# Side-chain swaps in a nanobody against a Photorhabdus protein

The target is the protein listed as Photorhabdus luminescens subsp. laumondii TTO1 complete genome segment 10/17, possibly a single domain of it.

Target sequence: MKLISLIKPIKVNYFGIELSVPFWTKFIATESKGIVLAWNKRPSQINDNWFSELPSSQYEIVALVTLDGTDWKETLVEI

Starting nanobody, numbered sequentially rather than by an antibody scheme: EVQLVESGGGVVQPGRSLRLSCAASGFLLSDYAMHWVRQAPGKGLEWIGNINLFDYTLYNPSLKSLVTISRDDSTNTLYLQMNSLRAEDTAIYYCARDADRGGAHLGVEYYAYWGKGTLVTVSS

Predicted complex (target, then binder):
């Protein structure tokens, strides 16, 4: 077995915070409790969550933040 | 060796509640995203929801408020609580382990380990 390359996370600026997110991340969104999710597919607001119904959707929790008056519904960022 | 064994299925009347169990061996449930999936007669696989290593739960919106996923790390057992059961909840229920340790896939094709399932029949 030989190494070809290491798969590294991506660094992004998200509301002034430097985040480390998985390489497959295309969207970042924050839920009302301050849970920051990385998604590979565009999520929409369904009930109290950011959720993607698209096939092969994937998410990971990448941070916990305080919203400090930010509306969680306005936290979706495409990268 | 990784094994998942579901239990708790059976025949129940509409409107009742049922708790399914998934006993895991060969790994710690707390290290992976774990999923519940069901298959109704003649239908495809339907993702119910998951719990990840941080105890974050995410559910299929169509099953909102009807299901709760929990985990008991001391017994290495995953649970699915189902309430207000309806005839359309008749299905084989599976627990599955995500292939990824750090994330969760909503596509069932990404789950590497599956139990054999437990049948739930909702009938009057």
């Amino acid at each position: 077995m030989k190494l070809i390359s290491l798969i590294k996370p991506i660094k992004v600026n998200y509301f002034g915070i430097e985040l480390s997110v998985p390489f497959w991340t295309k969207f970042i969104a924050t839920e009302s409790k301050g849970i920051v999710l990385a998604w590979n597919k565009r999520p929409s607001q369904i009930n109290d969550n950011w959720f993607s119904e698209l096939p092969s959707s994937q998410y990971e929790i990448v941070a916990l933040v305080t919203l400090d008056g930010t509306d969680w519904k306005e936290t979706l960022v495409e990268i | 060796e990784v094994q998942l064994v579901e239990s708790g299925g059976g025949v129940v009347q509409p409107g009742r509640s049922l708790r399914l169990s998934c006993a895991a061996s060969g790994f710690l449930l707390s290290d992976y995203a774990m999923h519940w999936v069901r298959q109704a007669p003649g239908k495809g696989l339907e993702w119910i929801g998951n719990i990840n290593l941080f105890d974050y739960t995410l559910y299929n919106p169509s099953l909102k408020s009807l299901v709760t996923i929990s985990r008991d790390d001391s017994t290495n057992t995953l649970y699915l609580q189902m309430n207000s059961l309806r005839a359309e909840d008749t299905a084989i229920y599976y627990c599955a382990r995500d292939a990824d340790r750090g994330g969760a896939h909503l596509g069932v094709e990404y789950y590497a380990y599956w139990g054999k399932g437990t049948l739930v029949t909702v009938s009057s």

All structures here are predicted, and every binding outcome is computed from them rather than measured.

## Round 1: N50F/Y110N

What happens when the binder gains an aromatic ring in CDR2 and gives one up in CDR3?

Result: N50F/Y110N is predicted to bind far worse than the start, which remains the current lead. There, binder N50 hydrogen-bonds to target Y59, and binder Y110 rests against target S56. Phenylalanine cannot make that bond and asparagine offers less surface, but the variant has no reliable pose, and neither swap can be blamed alone.

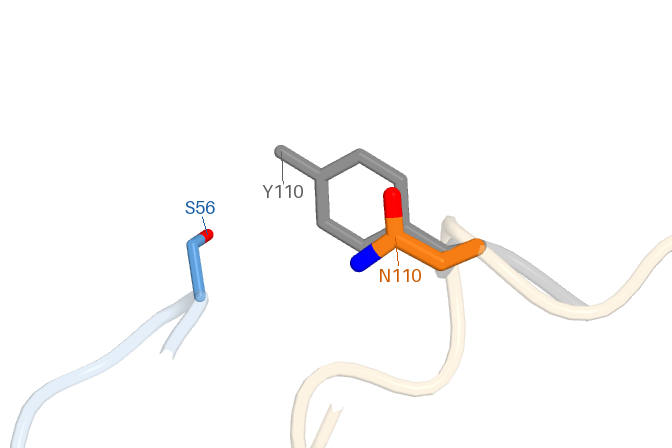
Y110N laid onto the earlier pose near target S56, with the old side chain gray, the new one orange and the target blue. Only one of the repeated predictions is pictured each time, with dashes for its possible hydrogen bonds; the text goes by what most predictions agree on, which may be fewer bonds.

## Round 2: H105L

Can leucine stand in for the histidine in CDR3?

Result: The modelled interaction gets much weaker with H105L. Binder H105 both lies against target Q58 and hydrogen-bonds to it. The variant's placement is uncertain, but leucine has no polar group to offer the glutamine, which may account for the loss.

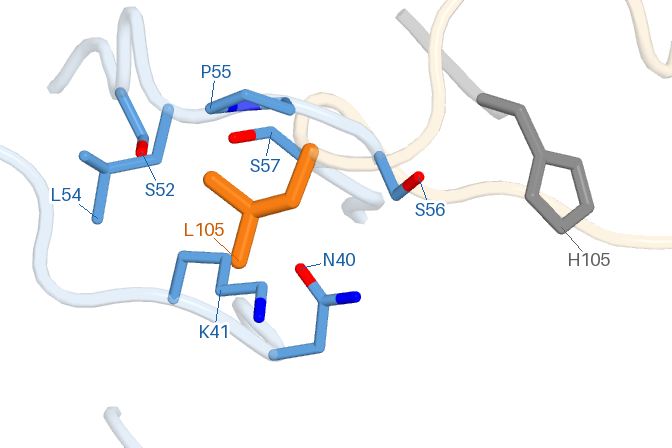
H105L laid onto the earlier pose, near target S52, L54, P55, S56 and S57.

## Round 3: Y56I

How does isoleucine compare with tyrosine at this CDR2 position?

Result: Y56I is far inferior by the score. Binder Y56 covers target I35, L37, Y59 and I61 while hydrogen-bonding to target E31 and N49. No dependable pose emerges for the variant. Isoleucine is hydrophobic, but it probably lacks the reach, and certainly the hydroxyl, for this mixed patch.

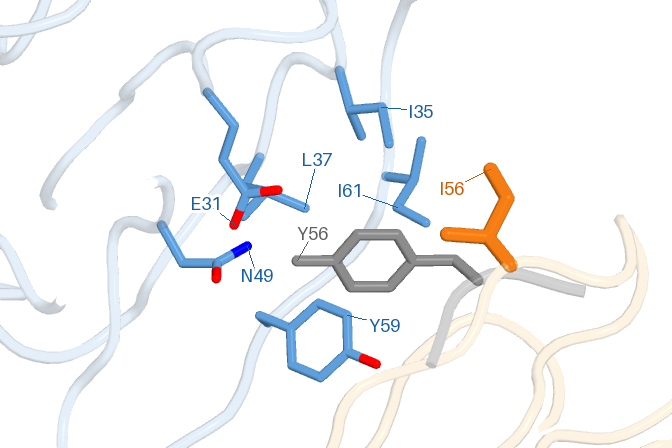
Y56I among target E31, I35, L37, N49, Y59 and I61.

## Round 4: L106S

What if a CDR3 leucine becomes a small, polar serine?

Result: L106S is predicted to bind much worse. The binder's leucine sits against target W39, F51 and S57, and its backbone hydrogen-bonds to that of S57. The serine's contacts are unresolved, though it would plausibly leave the aromatic rings poorly covered.

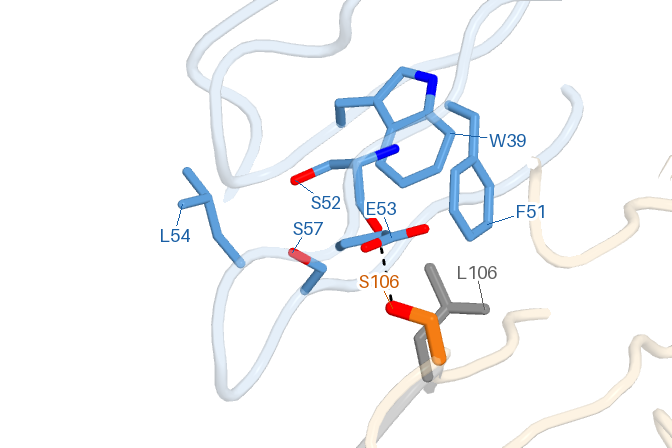
L106S beside target W39, F51, S52 and S57.

## Round 5: L58V

Does it matter if a CDR2 leucine is shortened to valine?

Result: L58V weakens the modelled interaction sharply. Binder L58 nestles among W39, N49, F51 and Y59 on the target's strands. The variant cannot be placed with confidence. Since valine is also hydrophobic, leucine's length and shape seem to be what counts.

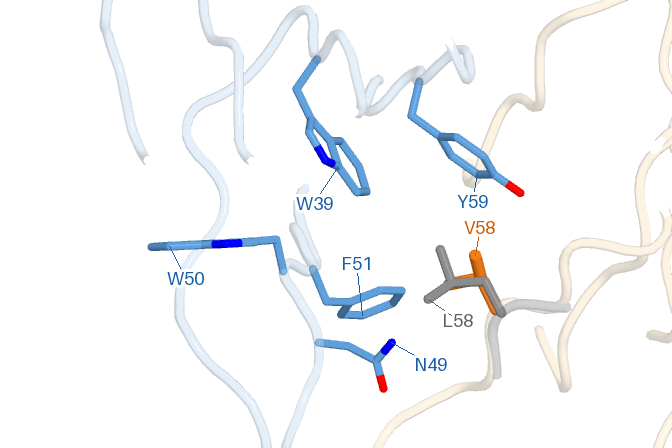
L58V with target W39, N49, F51 and Y59.

## Round 6: Y56N/A104Y

What comes of pairing asparagine in CDR2 with a new tyrosine in CDR3?

Result: By the score, Y56N/A104Y is far inferior to the current lead. It removes the binder ring that covers target I35, L37 and I61. It also enlarges binder A104, which lies against target Y59 and bonds to it backbone to backbone. Crowding there is possible, but the pose is too uncertain to tell, and the two effects are not separated.

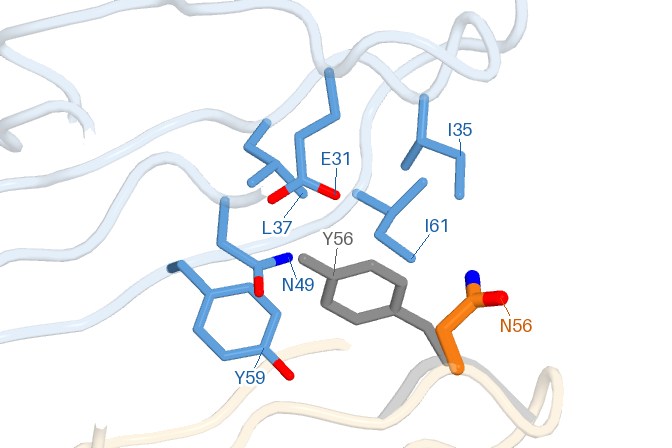
Y56N laid onto the earlier pose, among target E31, I35, L37, N49, Y59 and I61.

## Round 7: Y56W/D100E

How do two conservative enlargements fare, one in CDR2 and one in CDR3?

Result: Y56W/D100E is predicted to bind worse. Tryptophan keeps an aromatic face but lacks the tyrosine hydroxyl suited to target E31 and N49. Glutamate lengthens binder D100, which hydrogen-bonds to target Q58. Either could upset the polar geometry, although no trustworthy pose shows it.

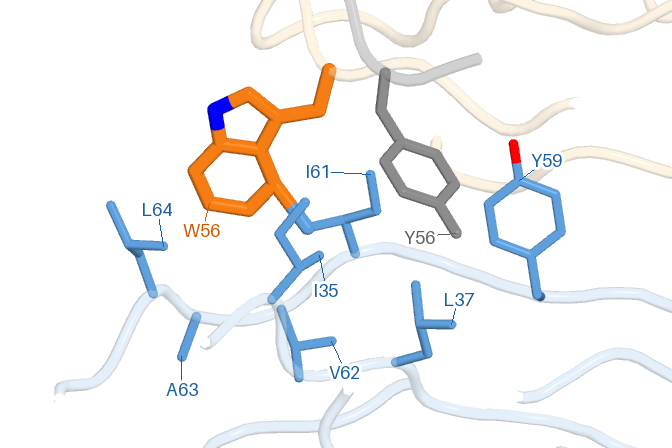
Y56W near target I35, L37, Y59, I61 and L64.

## Round 8: Y56L/D100L

What if those same binder positions both become leucine?

Result: The modelled interaction becomes far weaker with Y56L/D100L, so the start is still the current lead. The new contacts are unknown, but leucine side chains cannot supply hydrogen bonds to target E31, N49 or Q58. Among the replacements for binder Y56, the aromatic one belongs to the variant that loses least, hinting that a ring has value there.

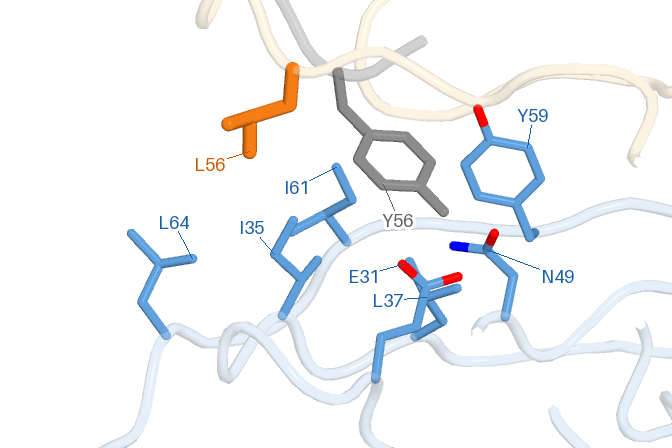
Y56L with target E31, I35, L37, N49, Y59 and I61.

## Round 9: G107D

What does aspartate do in place of a CDR3 glycine?

Result: G107D is predicted to bind better and becomes the current lead. The glycine only grazes target S57, and the aspartate lightly brushes target S56 and S57, while binder E109 loses its hydrogen bond to S56. These contacts do not explain the gain. Replacing a flexible glycine may steady the loop.

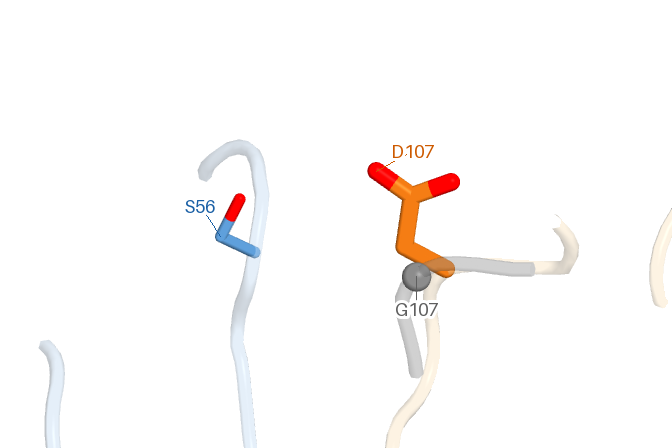
G107D next to target S56.

## Round 10: H105T/Y110E

How does CDR3 respond when two of its rings give way to threonine and glutamate?

Result: H105T/Y110E is inferior by the score and is set aside. Binder H105 rests on target Q58, whereas threonine merely skims S57 and Q58. Binder Y110 contacts and hydrogen-bonds to target S56, whereas glutamate finds no lasting partner.

Elsewhere, binder D107 gains a hydrogen bond to target S56, but binder D100 loses its bond to target Q58 and binder L106 parts from target Y59. Thinner packing along the loop is a likely cause, with each swap's share unknown.

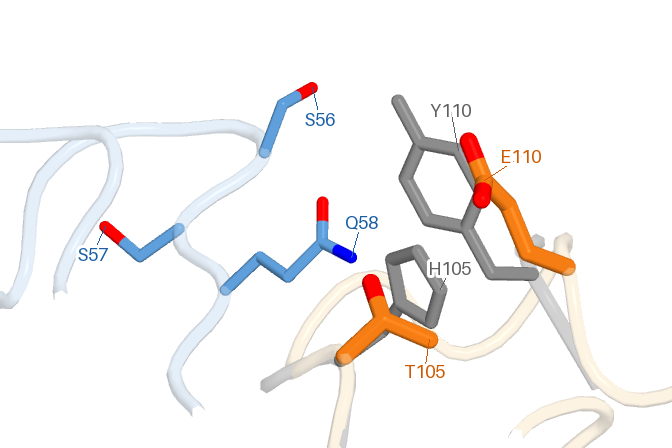
H105T/Y110E alongside target S56, S57 and Q58.

## Round 11: L106Y

Is tyrosine a match for leucine at this CDR3 position?

Result: With L106Y, the design is predicted to bind far worse. In the current lead, binder L106 fits among target W39, F51, S57 and Y59. The tyrosine variant has no convincing pose. As the smaller serine also does badly, the site appears to prefer a medium-sized hydrophobic side chain.

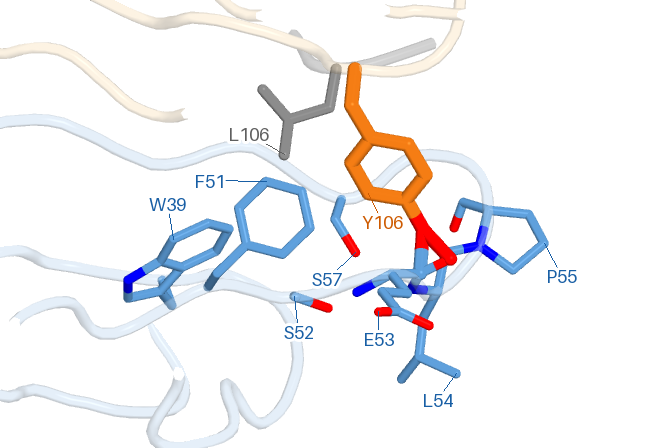
L106Y beside target W39, F51, S52 and S57.

## Round 12: N52G/G103A

What follows from removing a side chain in CDR2 and adding a methyl group in CDR3?

Result: The modelled interaction gets much stronger, and N52G/G103A joins G107D in the current lead. Binder N52 has only faint contact with target Y59 and I61, and glycine has none that persists. At binder position 103, alanine extends a light touch on target Y59 and E60 to include W24 and Q58.

Binder F54 now settles against target L64, while binder D100 loses its hydrogen bond to target Q58. Glycine may let CDR2 sit closer, and alanine may stiffen CDR3, but neither can be credited alone.

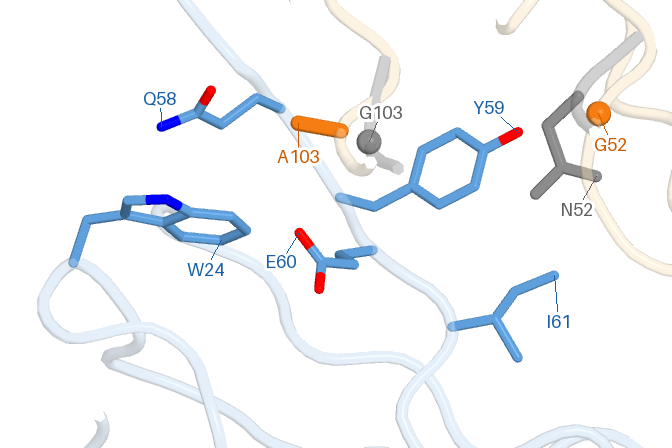
N52G/G103A with target W24, Q58, Y59, E60 and I61.

## Round 13: D107L

What if the newly added CDR3 aspartate becomes a hydrophobic leucine?

Result: D107L is predicted to bind worse, so aspartate stays. Light contact with target S56 and S57 shrinks to S56 alone, and neighbouring binder L106 comes away from target Y59. Aspartate outranks both glycine and leucine, suggesting that a polar side chain suits this spot beside the target's serines.

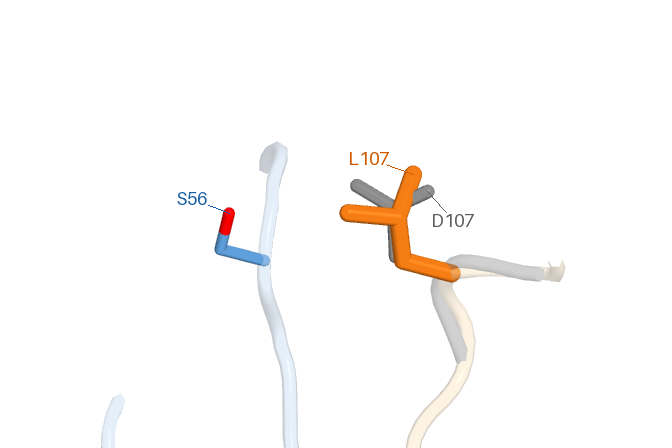
D107L next to target S56.

## Round 14: A103I

How does a larger, branched side chain compare with alanine in CDR3?

Result: A103I is superior by the score and is carried forward. Where alanine only brushes the target, isoleucine presses against target W24 and Q58. This swap is made alone, so the gain belongs to it, probably because its added hydrocarbon reaches the tryptophan ring.

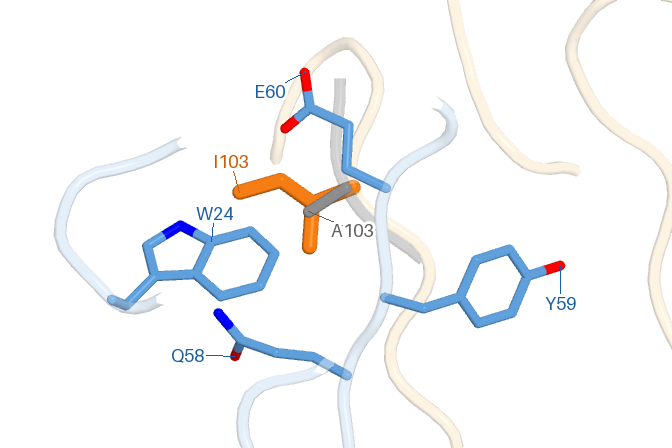
A103I with target W24, Q58, Y59 and E60.

## Round 15: N50V/L106S

In this updated background, what do valine in CDR2 and serine in CDR3 do together?

Result: N50V/L106S makes the modelled interaction far weaker. Valine loses the hydrogen bond from binder N50 to target Y59. Serine keeps contact with target F51 and S57, including the backbone bond, and adds a hydrogen bond to the backbone of target S52, but it no longer reaches W39 or Y59.

Binder L58 also loses target W39 and Y59, and binder P61 loses target F51. The new polar bond apparently cannot repay this loosening around the aromatic rings, in keeping with L106S alone in round 4.

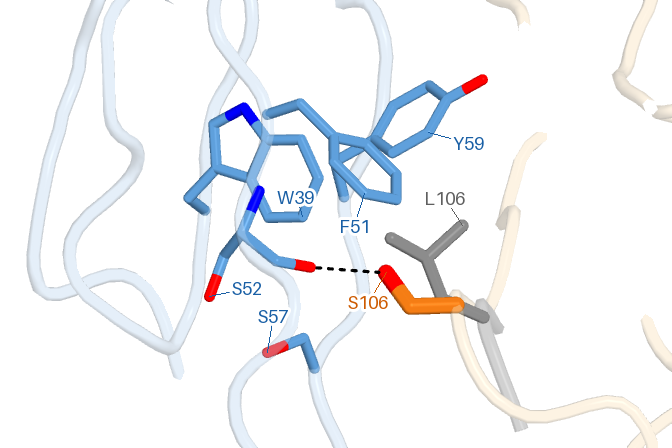
L106S among target W39, F51, S52, S57 and Y59.

## Round 16: G102I/I103Q

What happens when isoleucine moves one place earlier in CDR3 and glutamine takes its old position?

Result: G102I/I103Q is inferior to the current lead by the score. Binder I102 lies against target E60, which glycine only skimmed. Binder Q103 keeps target W24 but loses Q58, and binder L53 slips off target I61. A poorer fit at 103 or lost flexibility at 102 could each be responsible.

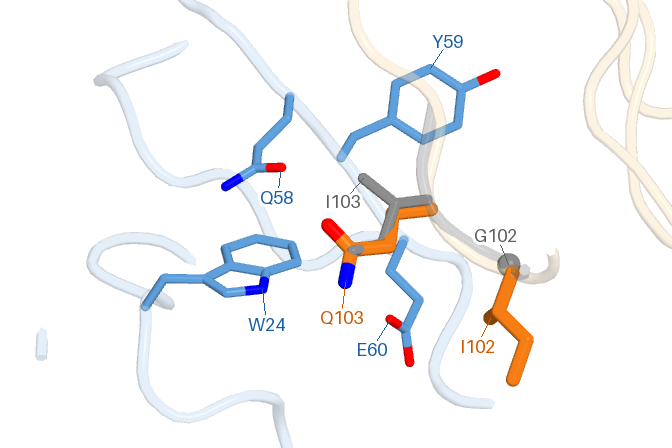
G102I/I103Q near target W24, Q58, Y59 and E60.

## The final design: N52G/G103I/G107D

The best design overall is the one from round 14, which is predicted to bind far better than the start and has a confidently modelled interface.

Final sequence: EVQLVESGGGVVQPGRSLRLSCAASGFLLSDYAMHWVRQAPGKGLEWIGNIGLFDYTLYNPSLKSLVTISRDDSTNTLYLQMNSLRAEDTAIYYCARDADRGIAHLDVEYYAYWGKGTLVTVSS

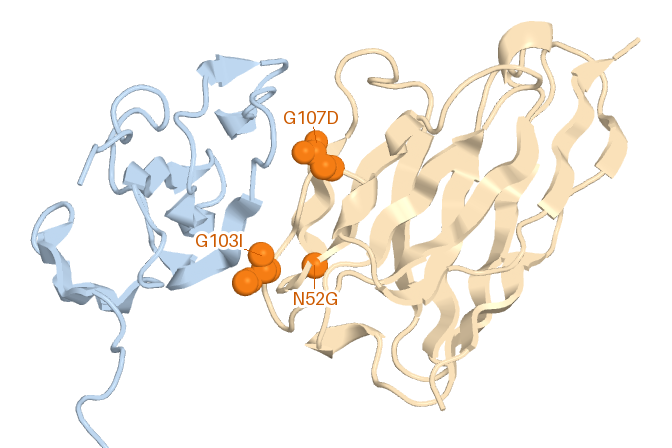
The whole final complex, with the target pale blue, the binder pale orange and the side chains that differ from the start as orange spheres.

## What does this target want from a binder?

The predictions favor close hydrophobic cover of target W39, F51 and Y59. Leucines at binder positions 58 and 106 supply it, with framework W47 and P61 also resting on target F51. At binder 56 they favor tyrosine, which spans target I35, L37, Y59 and I61 and hydrogen-bonds to E31. Binder L53 and F54 extend this surface over target I61 and L64.

In CDR3, the best model pairs the backbones of binder A104 and L106 with those of target Y59 and S57. Isoleucine is preferred at binder 103, against target W24 and Q58, and aspartate at 107, which in the final model bonds to the backbone of target S56. That model also has hydrogen bonds from binder N50, H105 and Y110 to target Y59, Q58 and S56, respectively, though only H105 is tested alone. Glycine at binder 52 is supported only as part of a pair.

The predictions argue against shortening binder L58, making L106 small or bulky, replacing Y56 or H105, and putting leucine at 107. They favor keeping the closely fitted core and varying positions that touch the target only lightly.